# Designing a minibinder against a Myxococcia CBS domain-containing protein

The site on this CBS domain-containing protein from Myxococcia posed a mixed chemical problem. Greasy and aromatic side chains lay among charged residues and exposed backbone groups, mostly on loops. A binder had to cover the nonpolar surface without stranding polar groups away from water and hydrogen-bond partners.

Target sequence: MTPVLVRHIMSSPVVTFFAEQTLPHAEDVMRFKHHRHLPVIDDDNRLVGLITHRDLLRAQPSTLIGLSESERRARQADVRVDQIMERQIWTVGLETLASVAGCTLLDHKYGCLPVVDDDRRLVGIVTERDYLRFAIKMLQLHDPDGVMPT

Starting binder, 64 residues: PKDFVEEVKKVSSDDLSELYQFSYKVLKKQGDEEKQNKVNMIFIEMPDETDVDKIKKRIIKKLS

This is the structural model for those sequences.
Amino acid sequence: MTPVLVRHIMSSPVVTFFAEQTLPHAEDVMRFKHHRHLPVIDDDNRLVGLITHRDLLRAQPSTLIGLSESERRARQADVRVDQIMERQIWTVGLETLASVAGCTLLDHKYGCLPVVDDDRRLVGIVTERDYLRFAIKMLQLHDPDGVMPT
Amino acid sequence: PKDFVEEVKKVSSDDLSELYQFSYKVLKKQGDEEKQNKVNMIFIEMPDETDVDKIKKRIIKKLS
């Protein structure tokens, strides 16, 4: 049996941010449930950061005191993503066993693992949703003929 | 409606990653944060889409 690798289950393409992009754009993207971890790459497509929903919340510790939504967004428009991003990022490679990456996701609190090549260029992302999709595909292989495919 | 949209029309790849990377490179070179956000939103709104031509048509329509 050929082992399943990260490259076989990962999501690609991955939406990414320039380091110079600003916080309101990251907030807009994170309104979508599937995009709570946003990679930041440099000019060589190398992974330099990851913005999490927790990072966005942390950047607003005083929002309960005195700022309107309009004033908050205006102030945040001066904040670049590279000023708040996580820089210590667990990653996996294309040839990492999917079982190993899965165990890392279960032990980690981030909910995703960026996939990088040998030059640390971002090539994909693996999430819990990818494992669920893979599991559903494997279950469907054993279903009777005529079950509606997706 | 000319420079980026015309470049997207020329992409003939069947690979969504190549379409995204092409779009990213053009928009990063132009410094066009607003168009980059619109492209990201298209990919986010169509997360299971595998048909490159559908994504291209959506980009062309939204950014024209």
């Amino acid at each position: 049996m050929t082992p399943v690798l990260v490259r076989h289950i990962m999501s690609s393409p991955v939406v990414t941010f320039f380091a110079e992009q600003t916080l309101p754009h990251a907030e807009d993207v994170m309104r979508f449930k599937h995009h709570r971890h946003l990679p930041v790459i440099d000019d060589d497509n190398r992974l330099v950061g990851l913005i999490t929903h927790r990072d966005l919340l942390r950047a607003q510790p005083s929002t309960l005191i005195g700022l309107s939504e309009s004033e908050r967004r205006a102030r945040q428009a001066d904040v670049r993503v590279d000023q708040i991003m996580e820089r210590q990022i667990w990653t996996v490679g294309l040839e990492t066993l999917a079982s190993v990456a899965g165990c890392t996701l279960l032990d980690h609190k981030y909910g995703c693992l960026p996939v990088v090549d040998d030059d640390r260029r971002l090539v994909g992302i693996v999430t819990e949703r990818d494992y669920l999709r893979f599991a559903i595909k494997m279950l469907q292989l054993h279903d009777p003929d005529g079950v509606m495919p997706t | 409606p000319k420079d980026f949209v015309e470049e997207v029309k020329k992409v003939s790849s069947d690979d969504l990653s190549e379409l995204y990377q092409f779009s990213y490179k053009v928009l990063k070179k132009q410094g066009d944060e607003e168009k980059q956000n619109k492209v990201n939103m298209i990919f986010i709104e169509m997360p299971d889409e595998t048909d490159v031509d559908k994504i291209k048509k959506r980009i062309i329509k939204k950014l024209s």

All structures and binding changes described here came from computational modelling, and none was measured.

The starting binder met the target through its second and third helices. Helix 2 lay along target Ser12 to Phe18 and reached Glu20 and Asp43, while helix 3 ran from target Gln21 past His25 and Val29 to Phe32 and His35. Each candidate carried one replacement and was compared with the current lead, the best design up to that point.

## Pro47Gln

On this prediction, Pro47Gln would make binding stronger. Binder Pro47, in the loop after helix 3, had no steady contact with the target, and glutamine only grazed target His35 and Arg129. Such light contact explained little, although a flexible polar residue may have suited this polar edge better than a rigid proline. The candidate became the current lead.

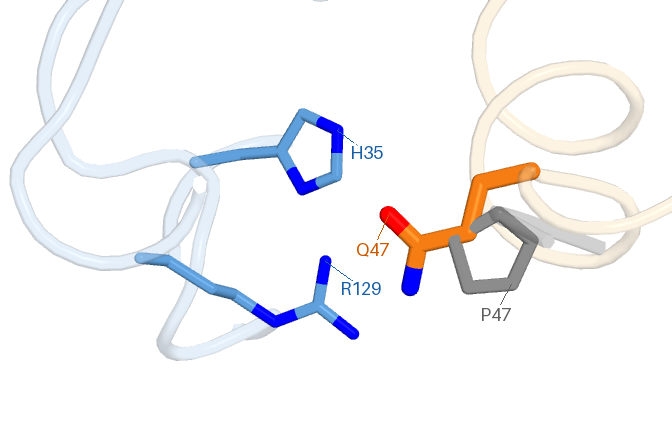
Pro47Gln beside target His35 and Arg129, with the old side chain in gray, the new one in orange and target residues in blue. These views use one predicted model apiece and draw its polar contacts as dashes; the text goes by what most predictions agree on, which may be fewer bonds.

## Asn37Glu

Asn37Glu was expected to weaken binding greatly. In helix 3, binder Asn37 had rested against target His25 and hydrogen-bonded to Asp28. With glutamate, the model could not place the binder reliably. A plausible cause was that a neutral hydrogen-bond donor had given way to a longer, negative side chain facing another carboxylate. The replacement was dropped.

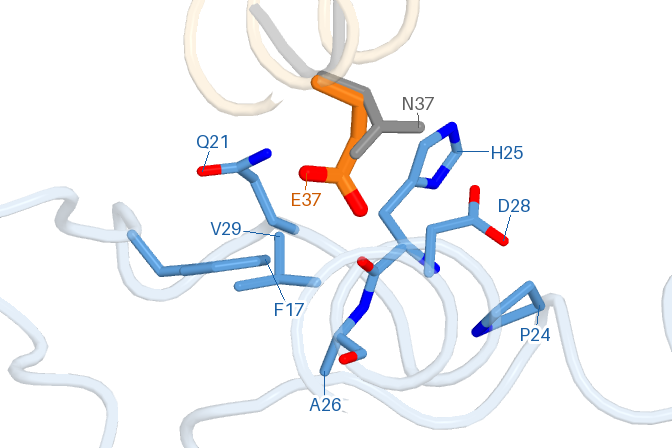
Asn37Glu laid onto the earlier design's pose, near target residues including His25, Asp28 and Val29.

## Met46Phe

The predicted effect of Met46Phe on affinity was highly beneficial. Neither side chain at this binder loop position kept steady contact with the target, so the interface changes lay elsewhere. Binder Asn37 traded its hydrogen bond to target Asp28 for one to the His25 backbone. Target Val29 gained contact with binder Asn37 and Asn40 and lost it with Ile44.

The phenylalanine may have altered the binder's own packing and reseated helix 3, but that remained an inference. This candidate became the current lead, with Gln47 retained.

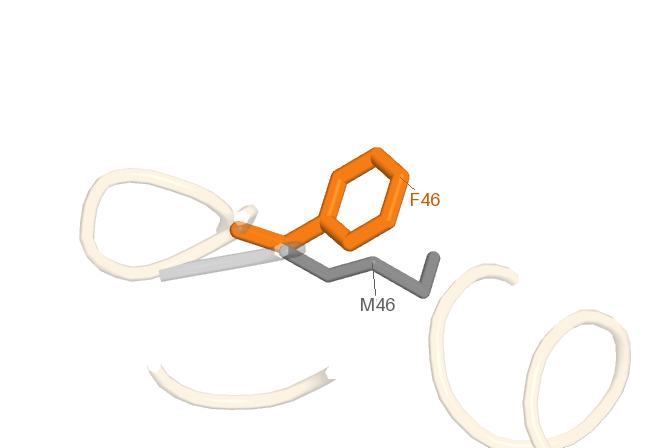
Met46Phe, with no target residue close enough to be drawn.

## Tyr24Gln

If Tyr24Gln was introduced, the model predicted, binding would improve. Binder Tyr24, in helix 2, had lain against target Thr16, Phe17 and Phe18, hydrogen-bonding to their backbone and to target Gln21. Glutamine kept only the packing against Phe18, and a salt bridge from binder Asp48 to target Arg133 also disappeared.

The lost contacts could not explain a gain. Possibly a bulky ring was costly to fit against this loop, where a slimmer polar side chain sat more easily. Gln24 joined Phe46 and Gln47 in the current lead.

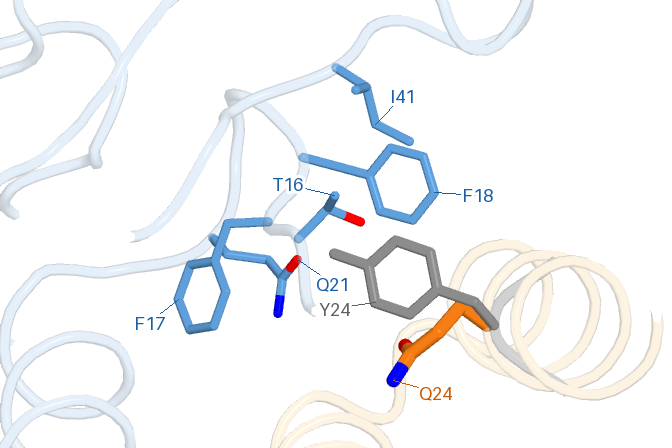
Tyr24Gln beside target Thr16, Phe17, Phe18, Gln21 and Ile41.

## Met41Phe

On this prediction, Met41Phe would make little difference to binding. Binder Met41, in helix 3, packed against target Asp28 and Phe32, and phenylalanine added Val29. However, binder Asn37 lost its own contact with Val29, and binder Tyr20 and Asn40 each lost a hydrogen bond to target Thr16. The extra nonpolar contact may have been offset by these losses. Methionine stayed.

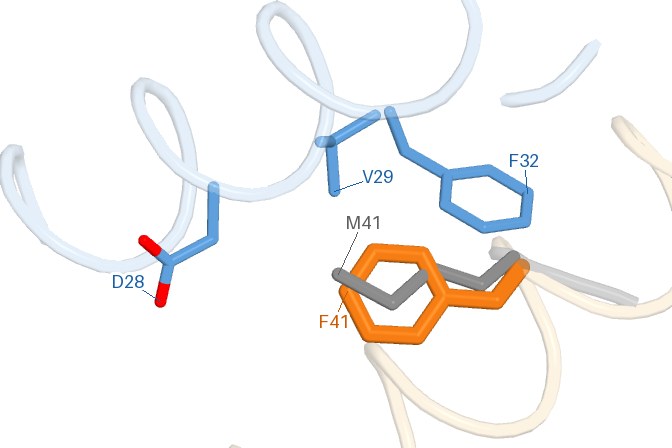
Met41Phe beside target Asp28, Val29 and Phe32.

## Met41Tyr

Met41Tyr was expected to leave binding about as it was. Tyrosine kept methionine's contact with target Phe32 and exchanged Asp28 for Val29, with no hydrogen bond appearing for its hydroxyl. Binder Tyr20 and Asn40 again lost hydrogen bonds to target Thr16, and Asn40 came away from Val29. A single ring seemed to fit here without offering an advantage, and the current lead stood.

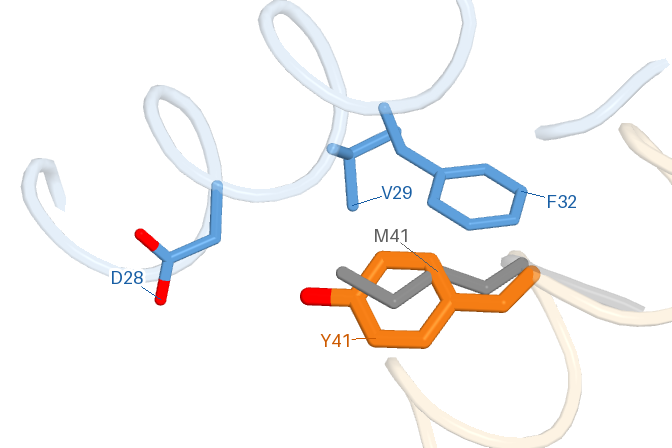
Met41Tyr beside target Asp28, Val29 and Phe32.

## Gln24Phe

The computed effect of Gln24Phe on affinity was detrimental. Where binder Gln24 had touched only target Phe18, phenylalanine also covered Thr16, Phe17 and Ile41, and the salt bridge between binder Asp48 and target Arg133 returned. Both aromatic residues at this position had now fared worse than glutamine despite touching more of the target. A ring may have crowded the loop or shielded its polar backbone from water. Gln24 was kept.

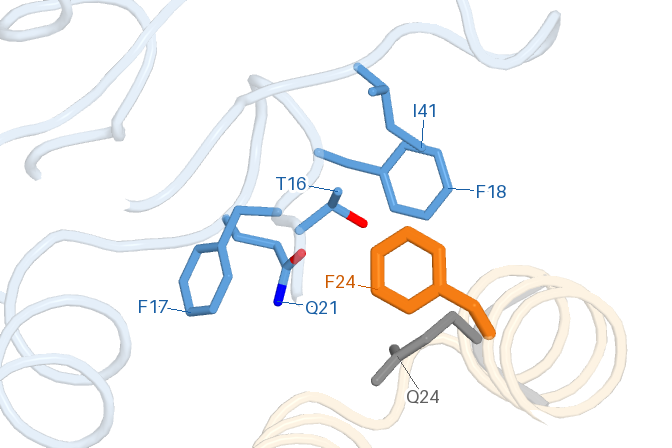
Gln24Phe beside target Thr16, Phe17, Phe18, Gln21 and Ile41.

## Gln36Met

If Gln36Met was introduced, predicted binding would stay about the same. In helix 3, binder Gln36 hydrogen-bonded to target Gln21, whereas methionine packed against that residue and Phe18. The bridge from binder Asp48 to target Arg133 reappeared, while binder Tyr20 and Asn40 lost hydrogen bonds to target Thr16. Polar and nonpolar contacts seemed to trade evenly here, and the replacement was not adopted.

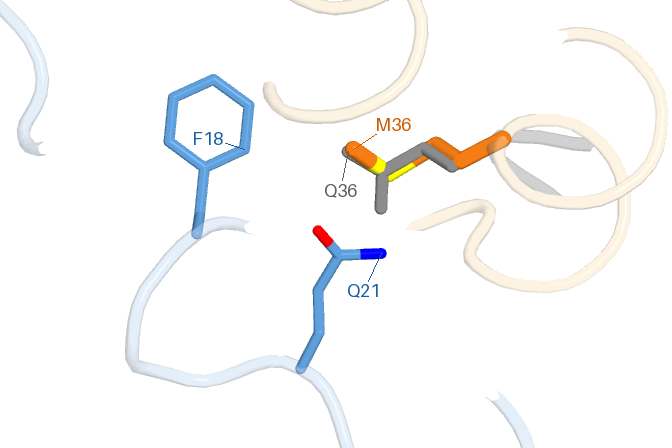
Gln36Met beside target Phe18 and Gln21.

## Ser17Asn

On this prediction, Ser17Asn would leave binding strength essentially unchanged. Binder Ser17, in helix 2, hydrogen-bonded to target Ser12. Asparagine leaned on Pro13 instead, and binder Asn40 lost contact with target Val29. The serine's bond probably contributed little, as is common where water can compete at an interface rim. The current lead kept serine.

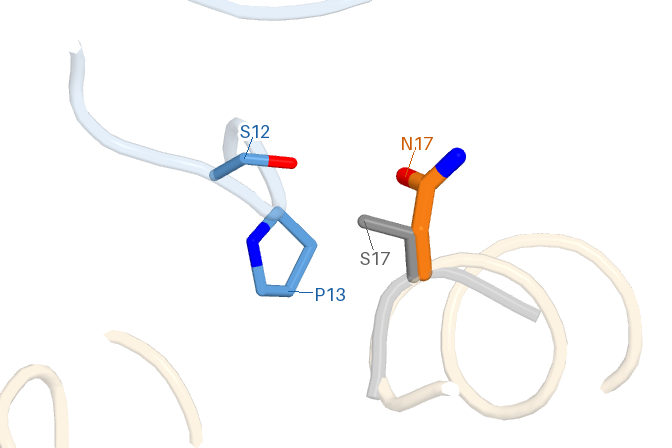
Ser17Asn beside target Ser12 and Pro13.

## Gln21Ala

Gln21Ala was expected to have little effect on binding. Binder Gln21, in helix 2, only brushed target Asn45, and alanine made no steady contact. The longer side chain evidently had little to offer the interface, but trimming it brought no advantage either, so it stayed.

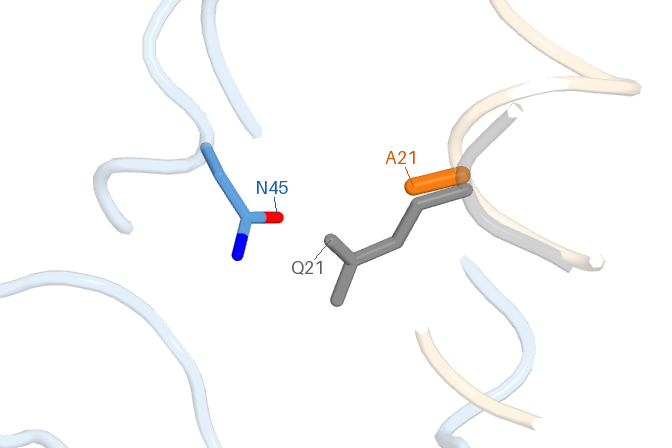
Gln21Ala beside target Asn45.

## Asn40Leu

No appreciable effect on affinity was expected from Asn40Leu. Binder Asn40, in helix 3, sat against target Val15 and Val29 and hydrogen-bonded to the Thr16 backbone. Leucine could not make that bond, but it kept both valines and reached Phe17, while binder Asn37 lost contact with Val29. Added nonpolar packing may have paid for the missing hydrogen bond. The current lead was unchanged.

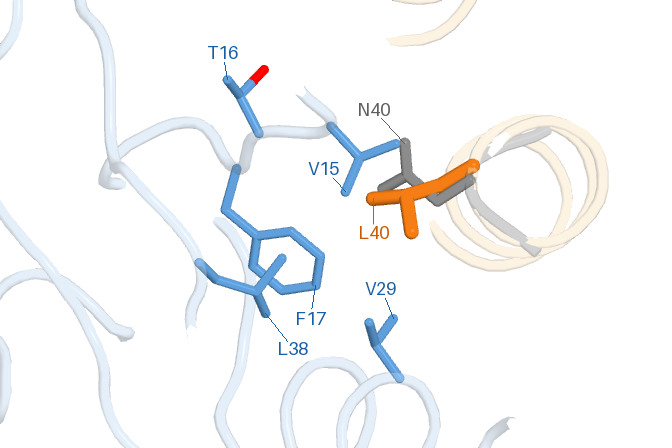
Asn40Leu beside target Val15, Thr16, Phe17, Val29 and Leu38.

## Ile44Asp

If Ile44Asp was introduced, binding was predicted to weaken sharply. Binder Ile44, in helix 3, nestled among target Val15, Phe32, Lys33 and His35. With aspartate, no dependable bound arrangement emerged. The likely problem was the loss of hydrophobic packing together with the cost of burying a charge, which the nearby lysine apparently could not repay. Isoleucine was retained.

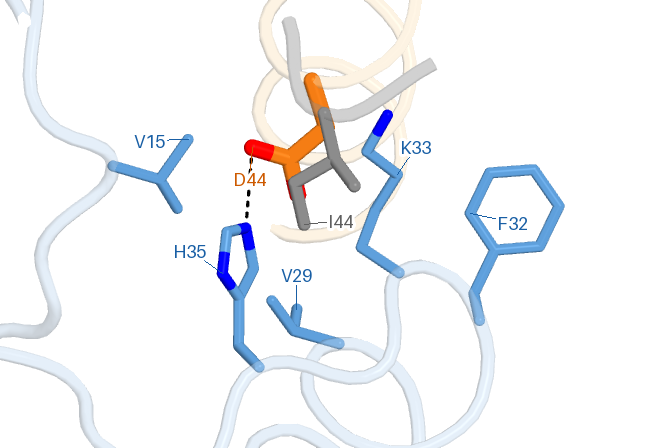
Ile44Asp with target Val15, Val29, Phe32, Lys33 and His35.

## Gln24Asn

On this prediction, Gln24Asn would make binding no different overall. Like glutamine, the shorter amide packed against target Phe18. It also hydrogen-bonded to target Thr16, while binder Tyr20 lost a bond to that same residue. The result fitted the idea that this position preferred a modest polar side chain to a ring, with exact length mattering little. Gln24 remained.

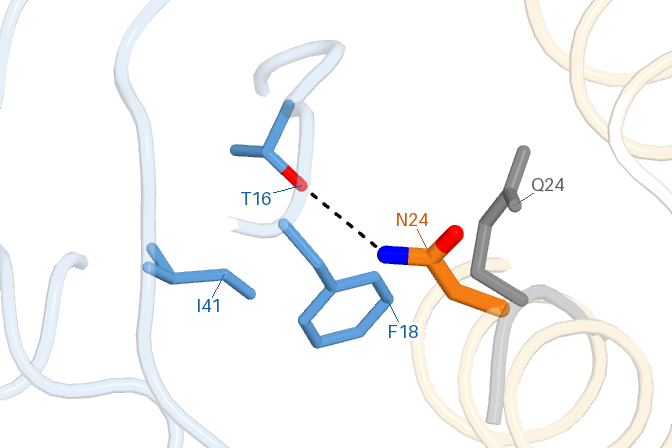
Gln24Asn beside target Thr16, Phe18 and Ile41.

## Leu16Met

Leu16Met was expected to leave binding much as before. Binder Leu16, in helix 2, packed against target Pro13, and methionine did the same. Either medium-sized nonpolar side chain seemed adequate to cover the proline ring, and the current lead kept leucine.

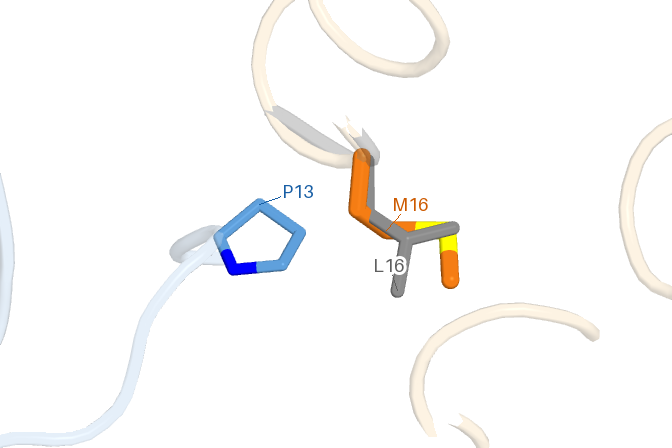
Leu16Met beside target Pro13.

## Glu33Tyr

The modelled effect of Glu33Tyr on affinity was detrimental. Binder Glu33, in helix 3, lay against target Gln21, Thr22 and His25, hydrogen-bonding to the backbone and side chain of Thr22 and to His25. Tyrosine merely rested on target Glu20 and Gln21, and binder Asn40 lost contact with target Val29. The carboxylate probably matched this cluster of hydrogen-bond donors in a way that a phenol could not. Glutamate stayed.

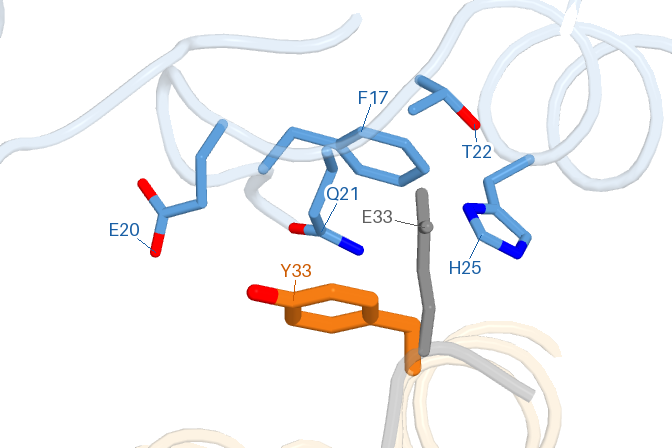
Glu33Tyr beside target Phe17, Glu20, Gln21, Thr22 and His25.

## Met41Trp

If Met41Trp was introduced, the model expected binding to become much weaker. Tryptophan added target Val29 to methionine's contacts with Asp28 and Phe32. Binder Tyr20 and Asn40 lost hydrogen bonds to target Thr16, and binder Asn37 left Val29. Phenylalanine had produced the same changes without penalty, so the contacts did not explain the drop. The larger double ring may have exceeded the available space. The replacement was dropped.

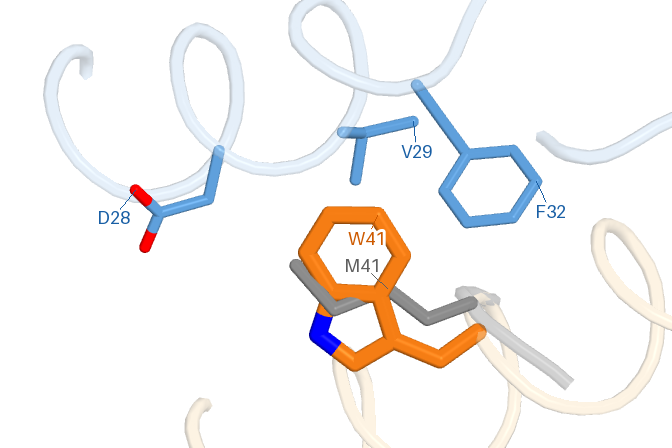
Met41Trp beside target Asp28, Val29 and Phe32.

## The final design

The best design overall was Tyr24Gln + Met46Phe + Pro47Gln. It was predicted to bind far better than the starting binder, and its interface was modelled with confidence.

Final sequence: PKDFVEEVKKVSSDDLSELYQFSQKVLKKQGDEEKQNKVNMIFIEFQDETDVDKIKKRIIKKLS

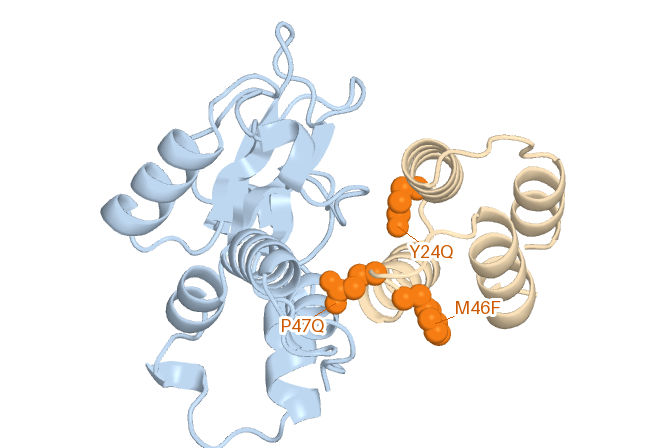
The whole final complex, with the target in pale blue, the binder in pale orange and the side chains that differ from the start as orange spheres.

## What the predictions favored at this site

The clearest requirements lay on binder helix 3. The predictions favored a hydrophobic Ile44 against target Val15 and Phe32, a neutral Asn37 beside target His25 and Val29, and the Glu33 carboxylate at target Thr22 and His25. Binder position 41, against target Phe32, accepted methionine or a single aromatic ring, while positions 36 and 40 took either an amide or a nonpolar side chain of similar size.

On helix 2, the predictions favored an amide at position 24 beside target Phe18. Leucine or methionine served at position 16, and positions 17 and 21 tolerated the replacements tried. Binder Tyr20, at target Val15 and Thr16, and Lys28, salt-bridged to target Glu20 and Asp43, also formed part of the interface but were never varied. In the loop after helix 3, Phe46 and Gln47 were favored despite making little or no direct contact.

The choices to avoid, on these predictions, were a negative charge at binder position 37 or 44, an aromatic ring at 24, tyrosine at 33 and tryptophan at 41. Touching more of the target was not in itself a guide to stronger predicted binding.